A patch of mostly nonpolar protein surface with an acidic side chain in its midst poses a double problem: a binder must cover the hydrocarbon while accommodating a carboxylate that resists leaving water. Here the patch spans helices and loops of an MGMT family protein from Lactobacillaceae, and the binder is a nanobody. All structures and binding effects described are computed predictions, not measurements.

Target sequence: MEKLYWDTIQLSNQKLYFTVNNNGLNFISDPNQNLSQVYDFYPHAQFEFRKQPAVTNRYVETFENYILGDQKQLRLPIDIAAAGNSALRKVWRVIYQIPYGSIETVQSVAAQAGVKKETVERALRESPLTMIIPVHRVFCPENLGQDLRGGVAMRTQLIEMEAMNGLDDIE

Starting nanobody: QVQLQESGGGLVQPGGSLRLSCAASGSTIIGNWIGWYRQAPGKQREPVAISLTRGGAIYAEPVKGRFTISRDNAQNKVYLQMNSLKPEDTAVYYCWLFEPSTEPESWGQGTQVTVSS

The two are predicted to dock like this:
């Protein structure tokens, strides 16, 4: 049984659940989901969930400062090596590098990762992490739909927030 | 039905400027995303500049610093000021409107921009 330390992040009037293993953050839920959604990304794992603020407080503070627009960098350890397959993990590494307030197309991500467009679309649906893997920065109208991680409301909120804070950095 | 009518395209020399305009009817731009995509020959349509609801804008990397999007809510229009134009900016430019609350998107018919010496 692998231990996962869990906590919640406030997003407007909704909660997101997240889990941290010994190596780092491995899961963030969609809004209106619970801890059991972790098994969508790690279907063969057996987890023991523990709530331990001493482990999770730094993650909560970092994510909530980001959501409020007070912090652009999400410098937290992550561990998604057990999620997806090698092709999907290549795509998530490319997405991870997209700068705050910037956008990329599905085509550009596919070219950078050396995969087909359909693999990028799958990665946008199946990422175990949002925000720190900034799937919302891969911009395409059909990818703003309800089947993408976070859903339309969360993704548009993050895009709007990052665009406004980008303006605030320019004198 | 939402209708988007582009204007302002044309032929311009490298280093020149153009200003595109898009007039929207059938829906307000207030509370919605409105902006510009482009499609170069042999390429897929790509975002260029999007004006967001709270005054923010997002820009594709190749146009940052050269293109500026603005809106006129009273006239229900969006503009794209294109400066320091390059041959690689040659494309059909499409006005695009997206309603985040209901998710429908609308497209204009496009206006050709050609940058060549």
């Amino acid at each position: 049984m692998e231990k996962l330390y869990w906590d919640t992040i406030q997003l407007s009037n909704q909660k997101l659940y997240f889990t941290v293993n010994n190596n780092g953050l491995n899961f963030i839920s969609d809004p209106n989901q619970n801890l059991s959604q972790v098994y969508d990304f790690y279907p063969h794992a057996q987890f023991e969930f523990r709530k331990q603020p001493a482990v999770t407080n730094r993650y909560v503070e970092t994510f909530e400062n980001y959501i409020l627009g007070d912090q652009k960098q999400l410098r937290l350890p992550i561990d998604i090596a057990a999620a997806g397959n090698s092709a999907l993990r290549k795509v998530w590494r490319v997405i991870y590098q997209i700068p705050y307030g910037s956008i990329e197309t599905v085509q550009s991500v596919a070219a950078q990762a050396g995969v087909k467009k359909e693999t990028v679309e799958r990665a946008l649906r199946e990422s175990p992490l949002t925000m720190i893997i900034p799937v919302h920065r891969v911009f395409c109208p059909e990818n703003l739909g309800q089947d993408l991680r976070g859903g339309v409301a969360m993704r548009t909120q993050l895009i709007e927030m990052e665009a406004m804070n980008g303006l605030d950095d320019i004198e | 039905q939402v209708q988007l009518q582009e204007s302002g395209g044309g032929l311009v020399q490298p280093g020149g400027s153009l200003r595109l305009s898009c007039a929207a009817s059938g829906s307000t731009i207030i509370g919605n995303w409105i902006g510009w995509y482009r499609q170069a020959p042999g390429k897929q349509r790509e975002p260029v500049a999007i004006s967001l609801t709270r005054g923010g804008a997002i820009y594709a990397e190749p146009v940052k610093g050269r293109f500026t999007i603005s809106r006129d809510n009273a006239q229900n229009k969006v503009y794209l000021q294109m400066n320091s134009l390059k041959p690689e900016d040659t494309a059909v430019y499409y006005c695009w409107l997206f309603e985040p609350s209901t998710e429908p998107e609308s497209w204009g018919q496009g206006t050709q921009v050609t940058v060549s010496s």

Numbering runs sequentially along each chain, without an antibody scheme. Each round mutates the parent sequence, meaning the best design so far.

## Round 1

L52R+T53V+I58L alters CDR2, where L52 packs against target I159 and E160, T53 hydrogen-bonds to E160, and I58 meets target I103 and F139. The mutations appear, in prediction, to compromise binding severely. No reliable pose emerges. Valine lacks threonine's hydroxyl, and arginine puts charge beside hydrocarbon; either could be costly.

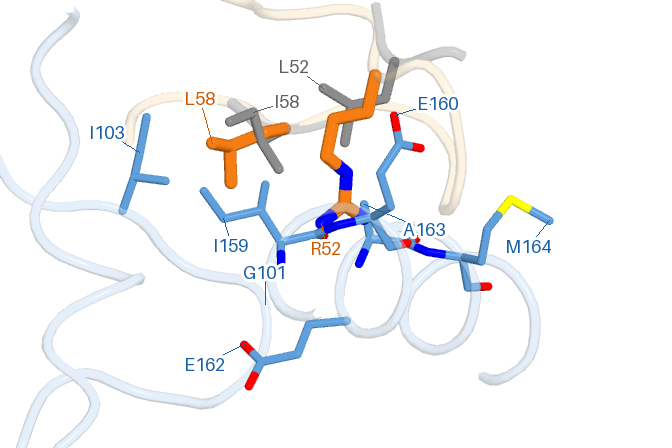
I58L and L52R are laid onto the parent pose near target I103, I159 and E160, with old side chains gray, new ones orange and target residues blue. Only one of the repeated predictions is pictured each time, with dashes for its possible hydrogen bonds; the discussion ignores those that don't recur across predictions.

## Round 2

W96I+E105F changes CDR3, where W96 rests on target F139 and P141 and E105 grazes P141. The predicted result is a worse binder. Its placement is uncertain, but isoleucine plausibly cannot replace the indole's broad face.

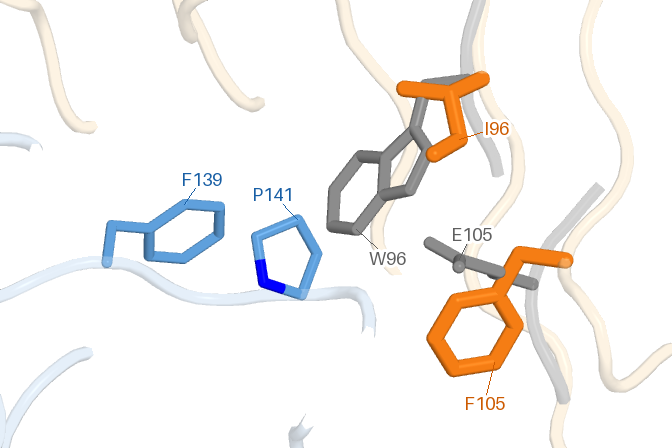
W96I and E105F are shown with target F139 and P141.

## Round 3

L52D+G55P+A57R replaces the leucine against target I159 and E160, a glycine skimming target M164 and L167, and an alanine near target A163. Predicted affinity trails the parent's by far. The complex has no dependable model. Aspartate may repel E160, and proline may distort CDR2.

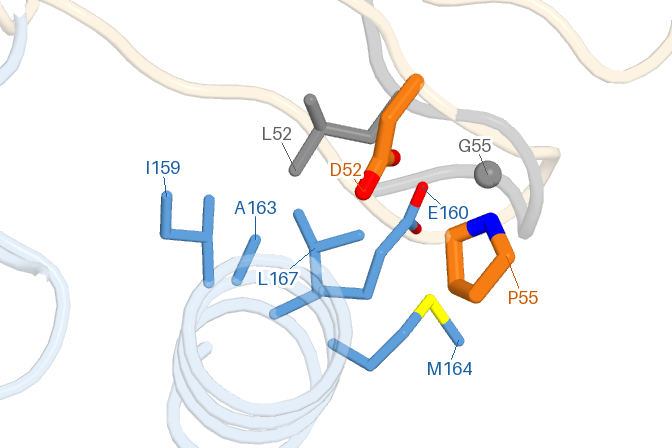
L52D and G55P are laid onto the parent pose near target I159, E160, M164 and L167.

## Round 4

G55R+Y59R+F98L changes the same glycine, a tyrosine brushing target I103, and the CDR3 ring lying on target L144. Modelling suggests poorer binding. The arginines make only glancing contacts, L98 finds no steady partner, and binder E103 leaves target V152. Thinner CDR3 packing is a likely contributor.

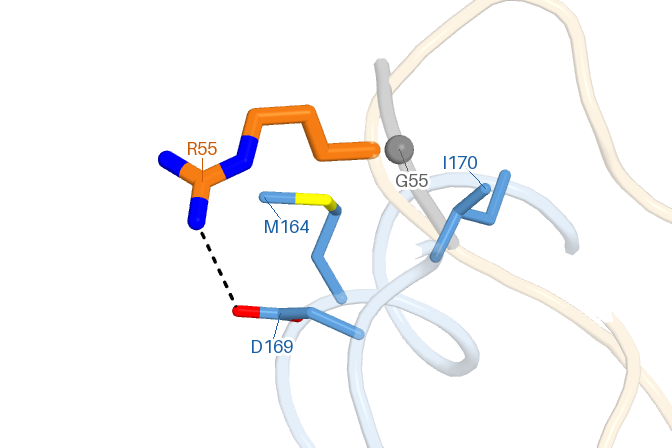
G55R is shown with target M164, D169 and I170.

## Round 5

W33R+G55S+F98Y revisits G55 and F98 and replaces CDR1's tryptophan, which covers target F139, T156, I159 and E160 and hydrogen-bonds to E160. The combination is expected to lower affinity sharply. No trustworthy pose results. Arginine could pair with a carboxylate, but probably cannot reproduce that nonpolar coverage.

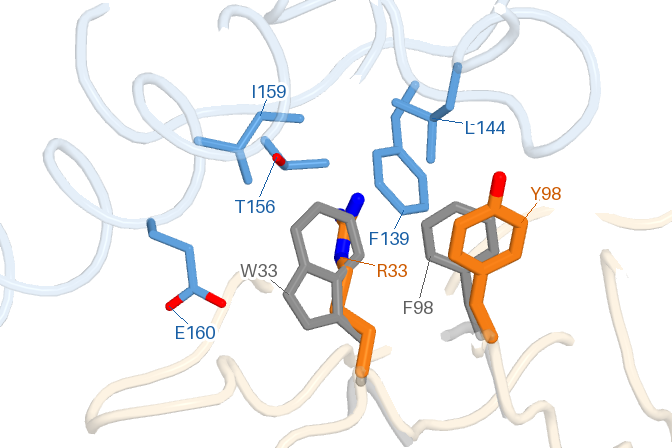
W33R and F98Y are laid onto the parent pose near target F139, L144, I159 and E160.

## Round 6

In R54L+P100L+E105N, the outgoing arginine touches target M164 and bonds through its backbone to target E160. P100 skims target V152 and T156, and E105 skims target P141. The modelled complex seems more tightly bound. L54 keeps the backbone bond and packs against both E160 and M164, while L100 and N105 make light contacts. Leucine may cover this surface better, although its share of the gain is unresolved. The variant becomes the parent sequence.

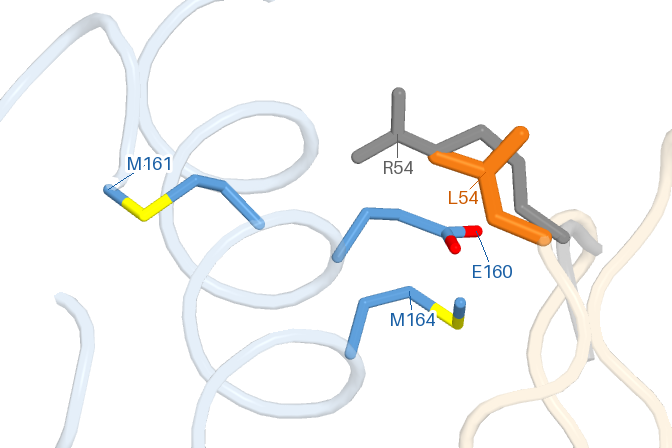
R54L is shown with target E160, M161 and M164.

## Round 7

G55A+A57S+F98H alters two small residues near target M164 and A163, plus the ring now touching target L144 and V152. Predicted binding appears to suffer greatly. Without a reliable pose the cause is unclear, though histidine's smaller, polar ring may suit those aliphatic partners poorly.

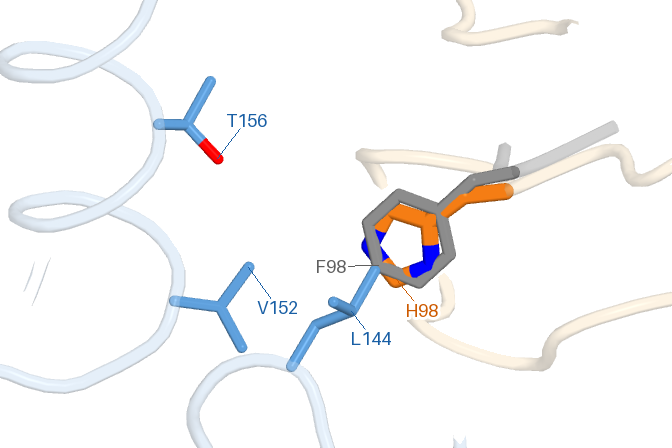
F98H is shown with target L144, V152 and T156.

## Round 8

S101E+E103V+P104D changes three CDR3 residues, of which only E103 has a steady partner, target V152. The prediction is a better binder. V103 reaches both V152 and target L144, while E101 and D104 make no lasting contact. Added nonpolar packing may help, but so may altered loop shape or charge. All three mutations enter the parent sequence.

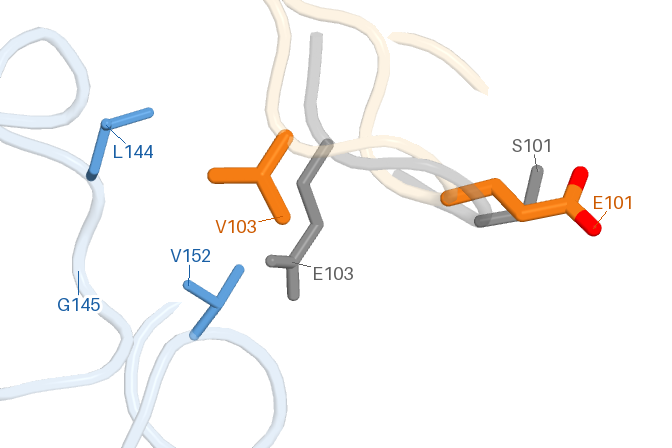
E103V and S101E are shown with target L144, G145 and V152.

## Round 9

Y59T+V103I+N105F replaces a tyrosine now against target I170, the valine on target L144 and V152, and an asparagine grazing target P141 and E142. Computed affinity falls below the parent's. F105 packs against P141, E142 and L144, but T59 loses its contact, I103 retains only V152, and binder F98 leaves P141. The new packing apparently fails to repay these losses.

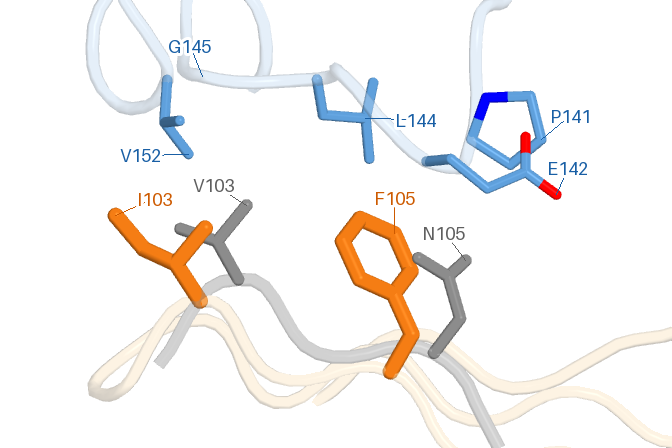
N105F and V103I are shown with target P141, E142, L144 and V152.

## Round 10

L52F+A57G enlarges the residue on target I159 and E160 and trims the one near target A163. The model suggests weaker binding. F52 adds contacts with target F139 and A163, and G57 still grazes A163, but binder L54 loses its backbone bond to E160. The larger ring may push CDR2 out of hydrogen-bonding position.

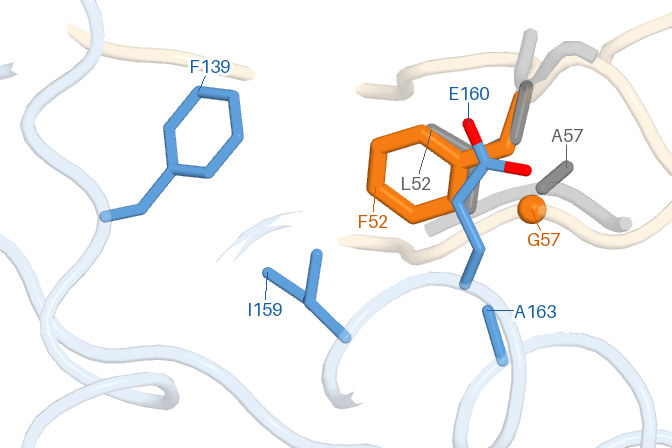
L52F and A57G are shown with target F139, I159, E160 and A163.

## Round 11

G55I+L100I replaces the glycine near target M164 and a leucine that now packs on target T156. The pair is expected to reduce affinity greatly. I55 settles against M164, but I100 only brushes T156 and target E160. Binder L52 loses target I159, L54 its bond to E160, and V103 target L144. Branching near the backbone may disturb both loops.

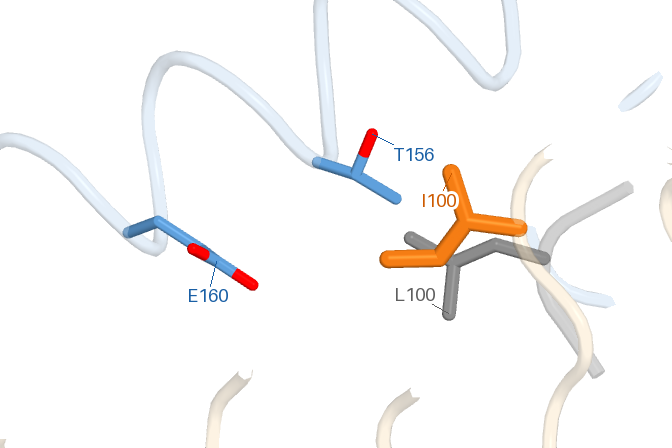
L100I is shown with target T156 and E160.

## Round 12

V103E+N105G changes the valine on target L144 and V152 and the asparagine near target P141. The predicted complex seems about as tightly bound as before. E103 holds V152 but not L144, and G105 has no steady contact. Binder Y37 gains P141, while F98 trades P141 for V152, perhaps compensating. Valine thus seems dispensable at position 103, though the parent sequence stays unchanged.

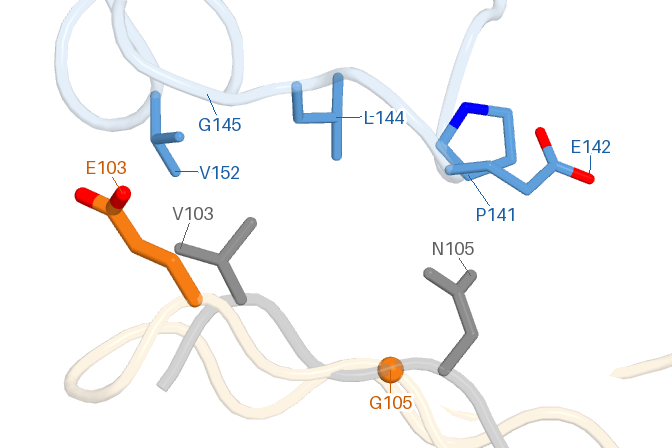
V103E and N105G are shown with target P141, L144 and V152.

## Round 13

T53S+A57K replaces a threonine that packs against target E160 and bonds to it through backbone and side chain, along with the alanine near target A163. The mutations appear to boost predicted binding. S53 keeps both bonds, and K57 skims A163 and target L167. Binder N105 now bonds to the backbone of target P141, and Y37 packs on P141, although F98 leaves it and P47 and I58 lose target F139. A small repositioning may favor the new bond. Both mutations join the parent sequence.

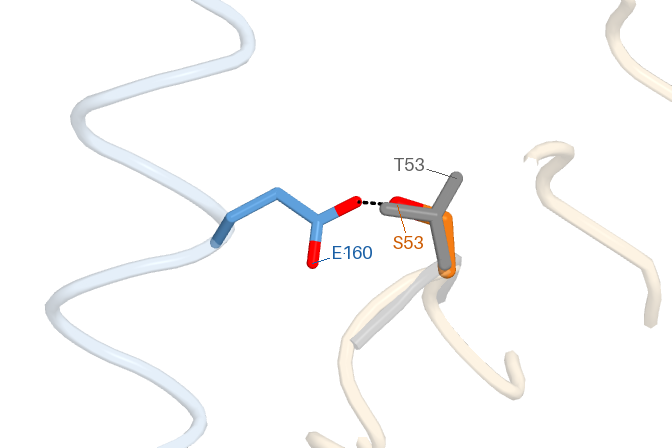
T53S is shown with target E160.

## Round 14

S53L+L54D+F98H changes two residues bonded to target E160 and the ring on target L144. Predicted affinity trails that of the parent sequence. L53 keeps its backbone bond but has no hydroxyl, D54 loses its bond and merely brushes target M164, and H98 shifts to target P141. Fewer bonds to E160, with another negative charge nearby, probably contribute.

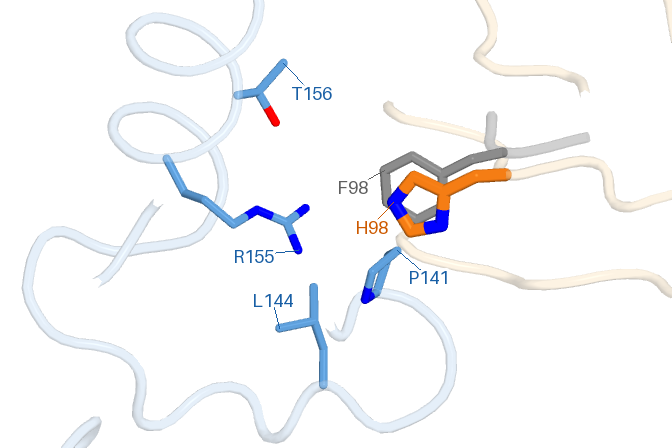
F98H is shown with target P141, L144, R155 and T156.

## Round 15

S53Y+N105S exchanges the residues bonded to target E160 and to the backbone of target P141. Modelling suggests much poorer binding. S105 preserves its bond, whereas Y53 retains only the backbone bond to E160. Tyrosine's hydroxyl probably lies too far out to substitute for serine's.

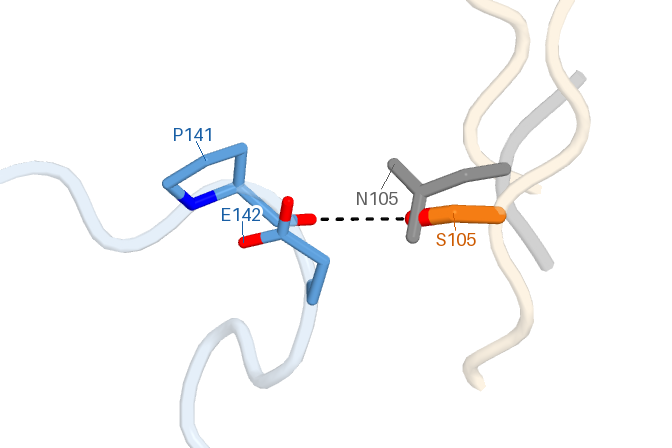
N105S is shown with target P141 and E142.

## Round 16

L52G+G55D removes the side chain on target I159 and E160 and adds one near target M164 and L167. It is expected to lower affinity steeply. G52 scarcely reaches E160, and binder W33 stops packing against it. Binder D55 and G56 gain backbone bonds to E160, and I58 reaches I159, but this apparently cannot offset the missing leucine and added charge.

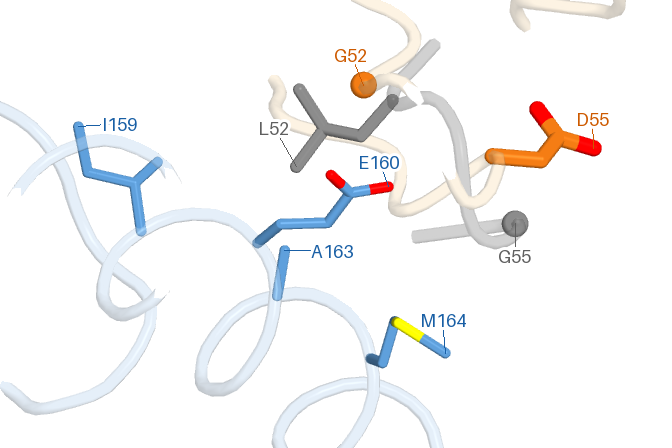
L52G and G55D are shown with target I159, E160, A163 and M164.

## What the target favors

The best design is that of round 13, carrying T53S+R54L+A57K+P100L+S101E+E103V+P104D+E105N. It has a confidently modelled interface and is predicted to bind far better than the starting nanobody.

Final sequence: QVQLQESGGGLVQPGGSLRLSCAASGSTIIGNWIGWYRQAPGKQREPVAISLSLGGKIYAEPVKGRFTISRDNAQNKVYLQMNSLKPEDTAVYYCWLFELETVDNSWGQGTQVTVSS

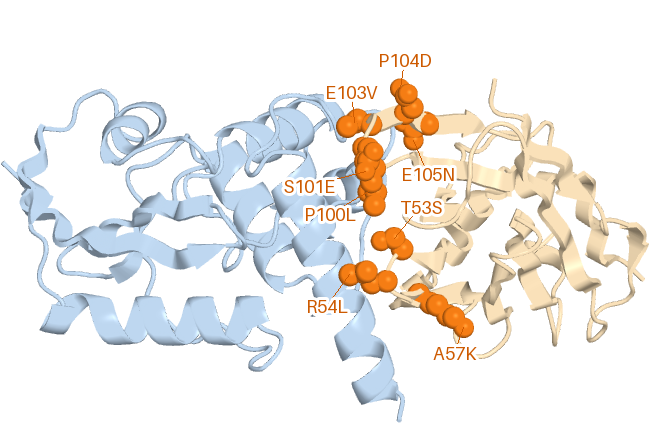
The final complex shows the target in pale blue and the binder in pale orange, with side chains that differ from the start as orange spheres.

The predictions favor surrounding target E160 with hydrogen bonds from binder W33, the backbone at 53 and 54, and a short hydroxyl side chain at 53. Leucines at 52 and 54 supply the adjoining packing. Binder W33, W96 and F98 spread aromatic surface over target F139, P141, L144 and I159, supported by Y37, I50 and L100. Binder positions 103 and 105 seem more tolerant, with valine and asparagine in the preferred combination.

The predictions disfavor shrinking those aromatics or making them more polar, placing acids in CDR2 near target E160, and adding contacts at the expense of its hydrogen bonds. Every variant replacing binder L52, G55 or F98 fares worse. Because mutations always come in groups, these preferences remain inferences about individual positions.